The starting design was a 63-residue minibinder that lay against a putative quinol monooxygenase from Pseudomonadota, meeting it with its first helix, third helix and C-terminal tail.

The binder's sequence: SKEVERTAMKILKNSLGVPEEEARETVSEMRRKAEENEGSEDEEDELIIFFKVYFKYYPDRLV

The target's sequence: MKNFAVVATIKIELGDRAEYVSALQAHALRCSETEPGTLEFRILVPQDDPNTVMLYELYSSAEAFQAHLEGASIAQMRAETSRFKTNLSGIICEQAN

Co-folded model of the target and the binder:
């Protein structure tokens, strides 16, 4: 049993962070409702860095992450945030517990 | 496996809009890394390799 995790940091170069987080919240809700393999999608807002959002994402498998990437919710998220300029860095992790 | 490579091409080209020549280069790197893991026996291990390569080149599309 291998859960697939992604830890990501998003730097927002153009656009309002609160609006971006609102779109992420809608995206996370859609994933929770339509993607059984997306187990967690947590959105973290640093207290001292006003242009950063961090994500913790958990998938039941690499195939579940594939389904997330091919899904309608991420396509909608991209459409809703097309006016933003962001840089994401991330790392794939195995869940140890 | 050829199924994982076809899936990788599909995600890169159709879901993420990566130009075909660039997608082929990405899949070629994925193949080389999978070959370096001579004990790679299942499609999930190959998908993990693909996503590591993908994070390297297209991280902004992983939301």
């Amino acid at each position: 049993m291998k859960n697939f995790a992604v830890v990501a940091t998003i730097k927002i170069e153009l656009g309002d962070r609160a609006e971006y987080v609102s779109a992420l919240q809608a995206h996370a809700l859609r994933c929770s409702e339509t993607e059984p393999g997306t187990l967690e999608f947590r959105i973290l807002v640093p207290q001292d860095d006003p242009n950063t959002v961090m994500l913790y994402e958990l998938y039941s498998s690499a195939e579940a992450f594939q389904a997330h990437l091919e899904g309608a919710s991420i396509a909608q998220m991209r459409a809703e945030t097309s006016r933003f300029k962001t840089n994401l860095s991330g790392i794939i992790c195995e869940q140890a517990n | 496996s050829k199924e994982v490579e076809r899936t990788a091409m599909k995600i890169l080209k159709n879901s993420l809009g990566v130009p075909e020549e660039e997608a082929r280069e990405t899949v070629s790197e994925m193949r080389r890394k999978a070959e370096e893991n001579e004990g790679s026996e299942d499609e999930e291990d190959e998908l993990i390799i693909f996503f590591k390569v993908y994070f390297k080149y297209y991280p902004d599309r992983l939301v």

On the binder's third helix, Phe51 sat among the target's Phe4, Ala62, Phe65, Gln66 and Leu69, while Phe55 rested on the target's strands. The first helix ran past target Gln66 and Glu70, and the tail was moored by hydrogen bonds. All structures and outcomes here came from computational predictions assessed at the interface, and nothing was measured. Each mutant was built on the current lead, initially the starting design, and compared with it.

The first mutant had methionine in place of Leu16 and leucine in place of Phe55, and predicted affinity was about the same. Leu16, on the first helix, had grazed target Arg78, whereas methionine leaned on Leu69, which binder Tyr54 no longer touched. Leucine at 55 gave up the target's Val6 and Gly90 but kept Ile92 and added Ile91. These exchanges may have balanced out, and neither substitution was kept.

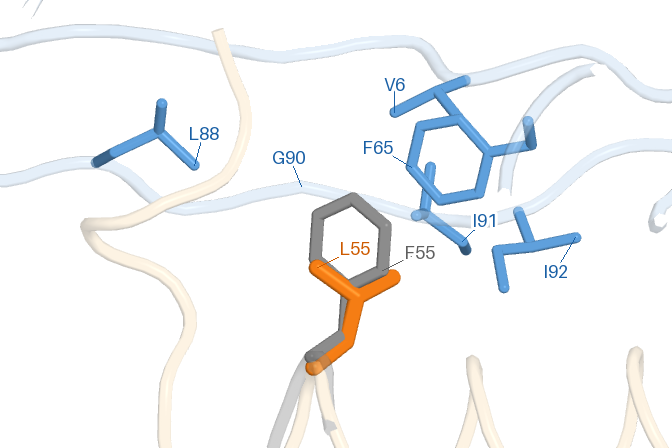
Leucine (orange) in place of Phe55 (gray), with target residues including Val6, Gly90, Ile91 and Ile92 in blue. Only one of the repeated predictions is pictured each time, with dashes for its possible hydrogen bonds; the text follows the consensus of the predictions, so the two can differ.

Phenylalanine in place of Ser15 made no real difference to predicted binding. The serine, on the first helix, had only skimmed the target. Phenylalanine lay against target Glu70 and hydrogen-bonded through its backbone to Arg78, but the binder's tail lost touch with target Met77, perhaps cancelling any benefit. Serine stayed.

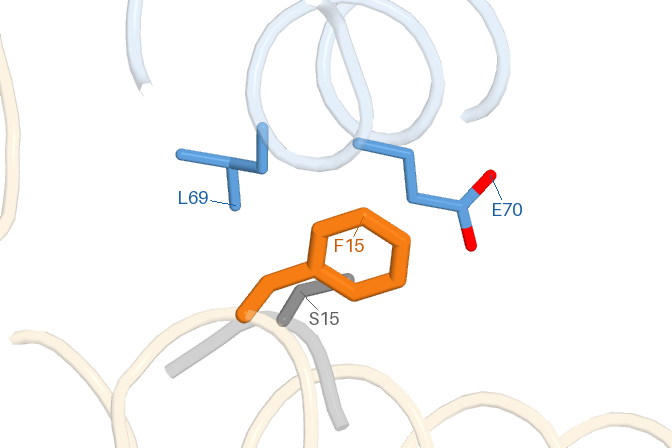
Phenylalanine in place of Ser15, beside target Leu69 and Glu70.

With methionine in place of Val63, at the tip of the tail, predicted affinity held level. The longer side chain reached target Tyr20 and Leu88 as well as Met77, and the backbone hydrogen bonds to His27 and His68 persisted. Those bonds may have mattered more than added bulk. The current lead kept its valine.

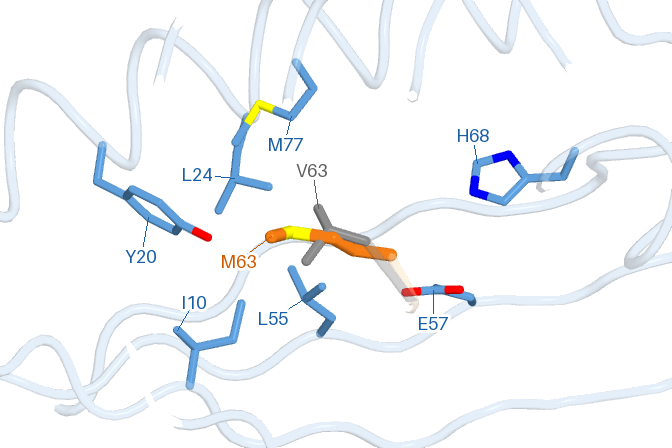
Methionine in place of Val63, with target residues including Tyr20, Leu24, His68 and Met77.

Methionine in place of Glu44, together with tryptophan in place of Phe51, gave a predicted loss and was dropped. Glu44, on the third helix, had hydrogen-bonded to the backbone of target Ala62, and Phe51 had occupied a largely hydrophobic patch. The mutant could not be placed reliably on the target, so there were no new contacts to read. Tryptophan may have been too bulky, but either substitution could have been responsible.

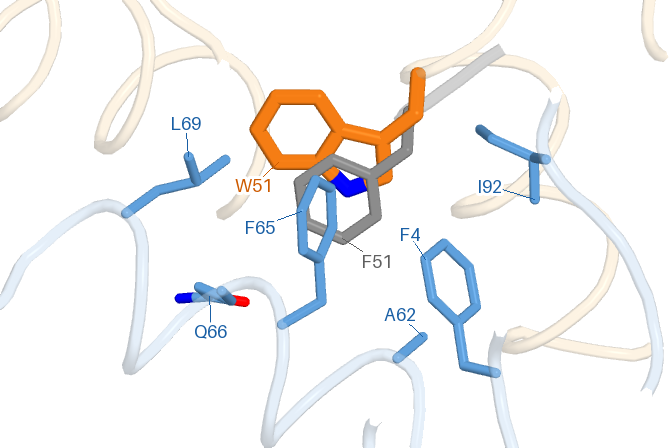
Tryptophan in place of Phe51, among target Phe4, Ala62, Phe65, Gln66, Leu69 and Ile92.

A mutant with arginine in place of Lys10 and glutamine in place of Phe55 was predicted to bind about as well as the current lead. Arginine preserved the first helix's salt bridge to target Glu70 and also lay against that residue. Glutamine left target Val6 and Gly90, touched Ile91 and Ile92, and hydrogen-bonded to the Ile92 backbone, which may have made up for the missing ring. The tail's contacts shifted, and binder Glu44 lost its hydrogen bond. The pair was set aside.

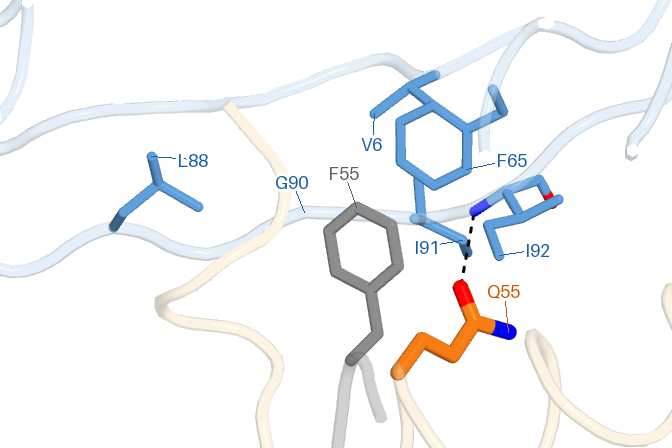
Glutamine in place of Phe55, near target Val6, Gly90, Ile91 and Ile92.

With aspartate in place of Glu44 and histidine in place of Tyr54, predicted affinity was lower, and neither was adopted. Both lay on the third helix, where glutamate had bonded to target Ala62 and tyrosine had rested on target Leu69. Aspartate kept the charge but shortened its reach, and histidine offered a smaller ring. The mutant's position on the target was too uncertain to show which change mattered.

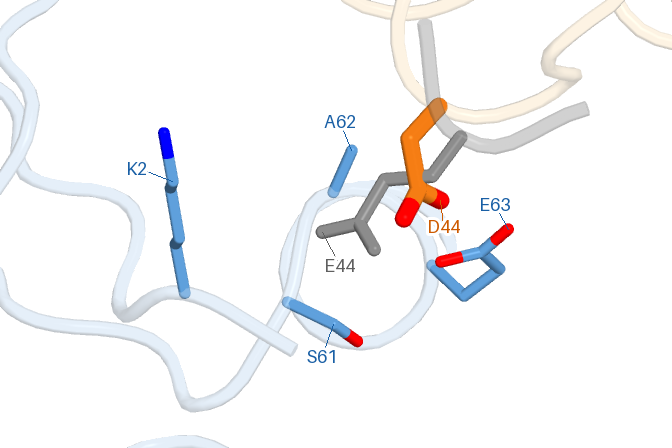
Aspartate in place of Glu44, near target Lys2, Ser61, Ala62 and Glu63.

Asparagine in place of Asp60 was neutral for predicted binding and was not retained. Both of these similarly shaped residues rested on target Asn87 and hydrogen-bonded to the backbone of Leu88, suggesting that this tail position did not need a negative charge.

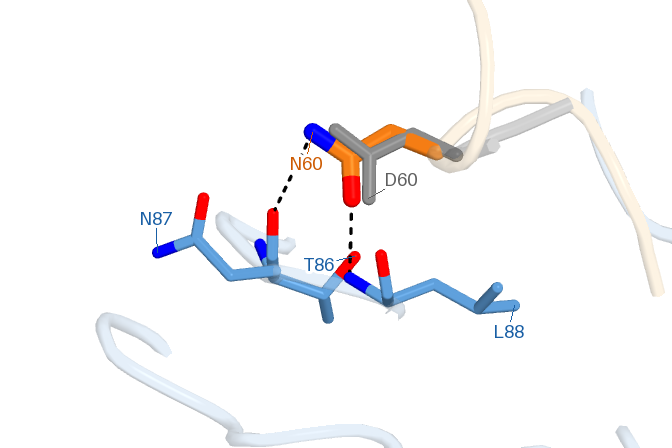
Asparagine in place of Asp60, alongside target Thr86, Asn87 and Leu88.

Methionine in place of Lys13 brought neither a predicted gain nor a loss. Neither side chain made lasting contact with the target from this spot on the first helix, which probably explained the indifference. Lysine remained.

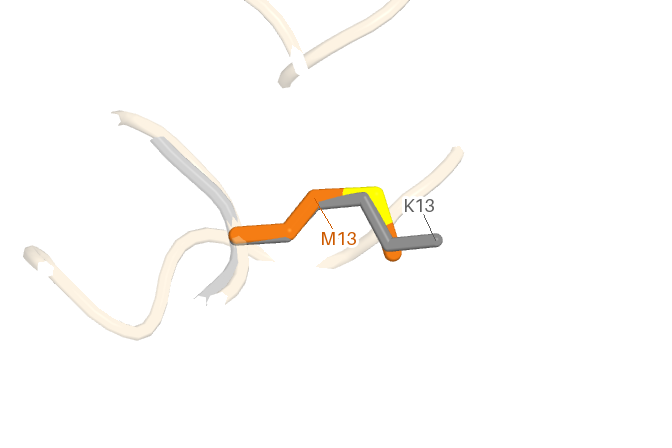
Methionine in place of Lys13, with no target residue near enough to draw.

Tyrosine in place of Glu44 was predicted to diminish binding and was discarded. Glutamate had hydrogen-bonded to target Ala62 despite lying near the like charge of target Glu63; with tyrosine, no trustworthy binding arrangement emerged. The cause was therefore hidden, but a substitution at 44 alone was enough to unsettle the modelled complex.

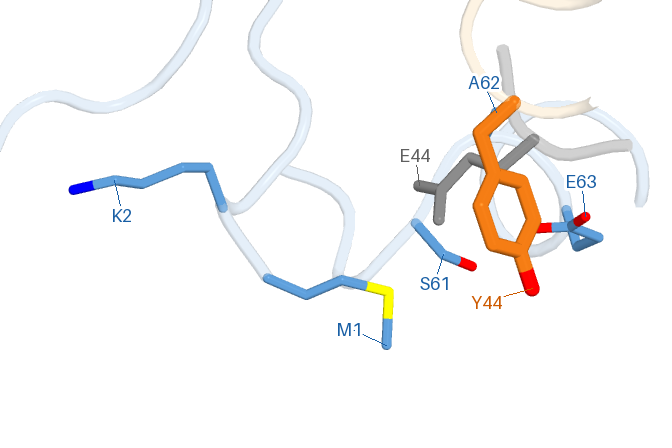
Tyrosine in place of Glu44, near target Met1, Lys2, Ser61, Ala62 and Glu63.

Isoleucine in place of Thr7, together with lysine in place of Glu43, gave a large predicted gain, and this mutant became the current lead. On the first helix, isoleucine lay against target Gln66 as threonine had, but with more nonpolar surface. On the third, Glu43 had made no lasting contact, and lysine just brushed target Glu63; reversing the charge near that acidic residue may have helped. Binder Ile11 also met target Leu69, and binder Ser15 hydrogen-bonded to its backbone, while binder Glu44, Phe51 and Asp60 each gave up a contact. Neither substitution was tried alone, so the credit could not be divided.

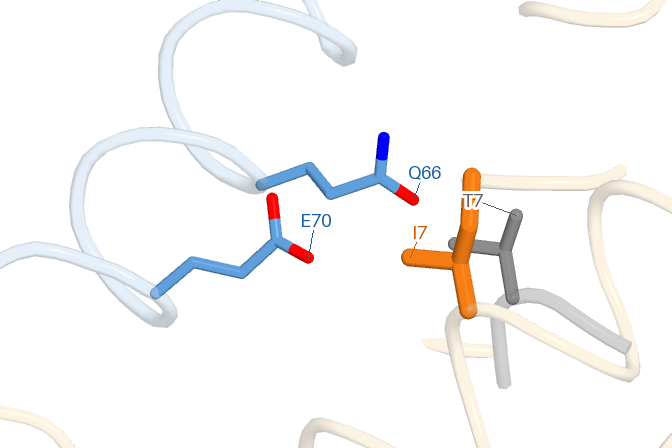
Isoleucine in place of Thr7, beside target Gln66 and Glu70.

Arginine in place of Lys10, this time by itself, was predicted to boost binding and was carried forward. In the current lead, lysine had only grazed target Glu70. Arginine made a salt bridge to it, perhaps helped by its longer reach, and neighbouring binder Ile11 settled against target Gln66.

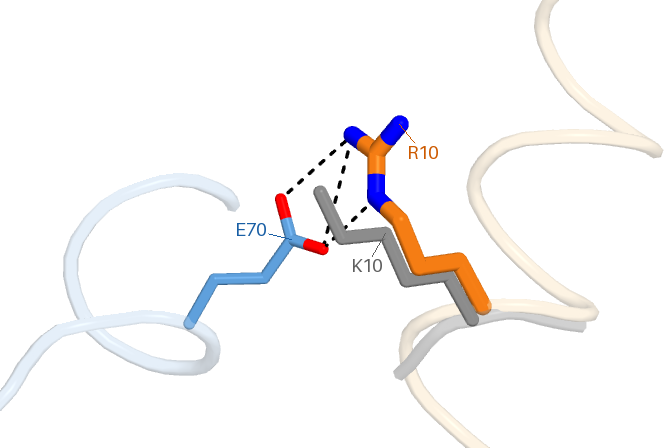
Arginine in place of Lys10, with target Glu70.

With leucine in place of Tyr54, predicted affinity was higher, and the substitution joined the current lead. Tyrosine had rested on target Leu69, which leucine hardly reached, so the direct contact did not explain the result. Along the same helix, however, binder Phe51 regained Leu69 and binder Glu44 met target Met1 and Ala62. Binder Ile11 lost some packing, while the like charges of binder Arg61 and target Arg78 moved apart. The smaller side chain may have let the third helix sit more snugly.

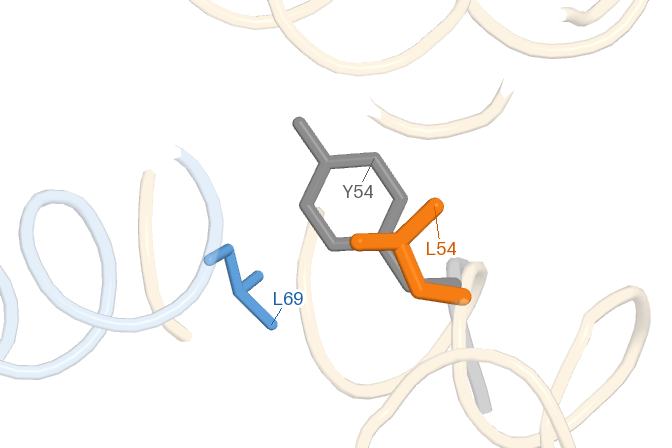
Leucine in place of Tyr54, next to target Leu69.

Serine in place of Phe55 produced a large predicted loss and was rejected. The ring had covered target Val6, Phe65, Leu88, Gly90 and Ile92, whereas serine only skimmed Gly90. Leucine and glutamine had been tolerated here in earlier double mutants, both still reaching target Ile91 and Ile92, so serine was probably just too small for this hydrophobic surface.

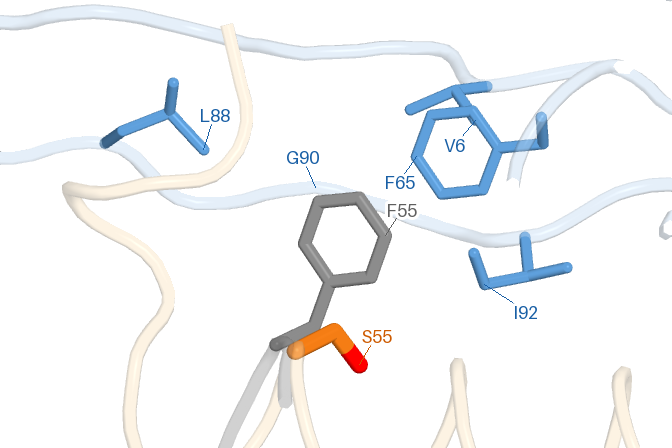
Serine in place of Phe55, with target Val6, Phe65, Leu88, Gly90 and Ile92.

Methionine in place of Ile48 left predicted affinity essentially unchanged. From the third helix, isoleucine had touched only target Phe4, and methionine added Met1, Ala62 and Ile92. Binder Ile11 recovered target Leu69, but binder Phe51 lost target Phe4 and binder Asp60 lost its hydrogen bond to target Thr86. New contacts seemed to have been traded for old ones, and isoleucine stayed.

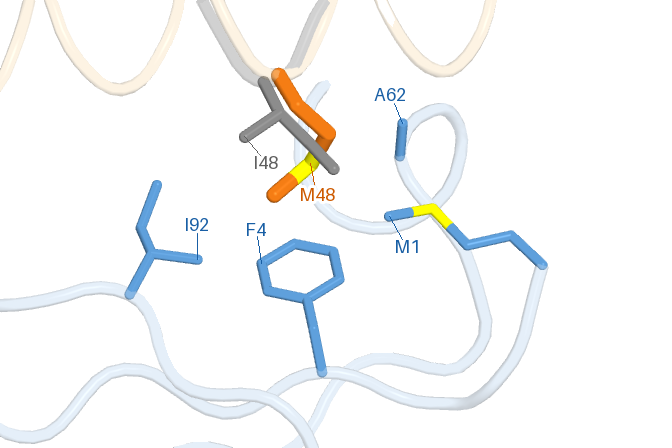
Methionine in place of Ile48, among target Met1, Phe4, Ala62 and Ile92.

Histidine in place of Ser15, combined with tyrosine in place of Asp60, was predicted to diminish binding, and neither was kept. Histidine retained serine's backbone hydrogen bond to target Arg78 and added contact with Glu70. Tyrosine gave up aspartate's hydrogen bonds to target Thr86 and Leu88 and its contact with Asn87, while binder Val63 came away from target Met77. A loosened tail was a plausible cause, though the two effects were not separated.

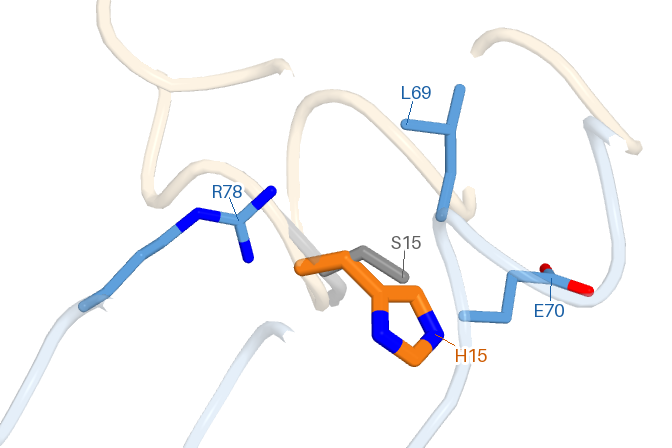
Histidine in place of Ser15, near target Leu69, Glu70 and Arg78.

Lysine in place of Arg10 made little difference to predicted binding, so arginine remained. Both formed the salt bridge to target Glu70 in this setting. Arginine's earlier advantage had come when lysine was failing to make that bridge, which suggested that the bridge mattered more than which residue supplied it.

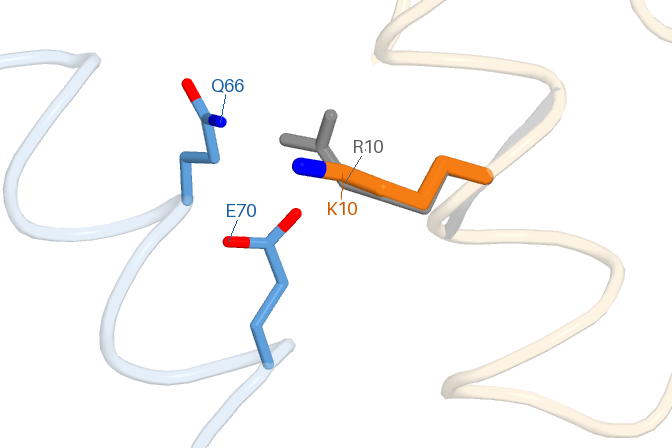
Lysine in place of Arg10, beside target Gln66 and Glu70.

The best design overall carried isoleucine in place of Thr7, arginine in place of Lys10, lysine in place of Glu43 and leucine in place of Tyr54. Its predicted affinity was far higher than the starting design's, and its interface was modelled with confidence, with binder Lys43 now forming a salt bridge to target Glu63.

The final sequence: SKEVERIAMRILKNSLGVPEEEARETVSEMRRKAEENEGSEDKEDELIIFFKVLFKYYPDRLV

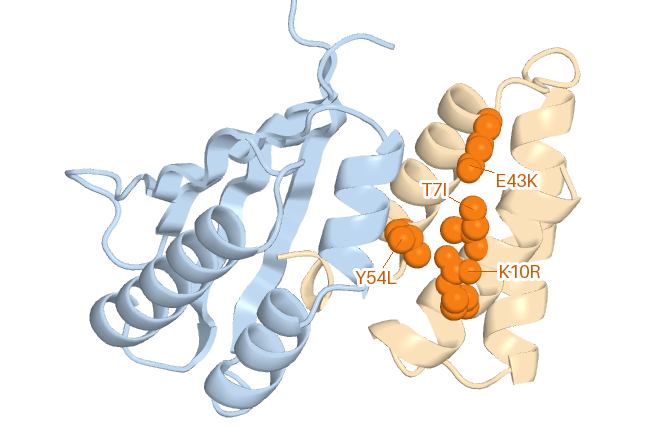
The whole final complex, with the target in pale blue, the binder in pale orange and the side chains that differ from the start as orange spheres.

Taken together, the predictions favored a hydrophobic centre on the binder's third helix, with Phe51 against target Phe4, Phe65 and Leu69, and a side chain at 55 large enough to reach the strand around target Ile92. Beside these, leucine at 54 was preferred to tyrosine. They favored a positive residue at 10 bridging to target Glu70, and isoleucine at 7 paired with lysine at 43, facing target Gln66 and Glu63 respectively. The tail was held by backbone hydrogen bonds from binder Arg61 and Val63, and by a small hydrogen-bonding residue at 60, either aspartate or asparagine.

The predictions argued against shrinking Phe55 to serine and against replacing Glu44, since every mutant that did so fared worse. Tryptophan at 51, histidine at 15 or 54 and tyrosine at 60 were suspect, though each was seen only in a pair. Extra contacts alone, as with methionine at 48 or 63, brought no predicted gain.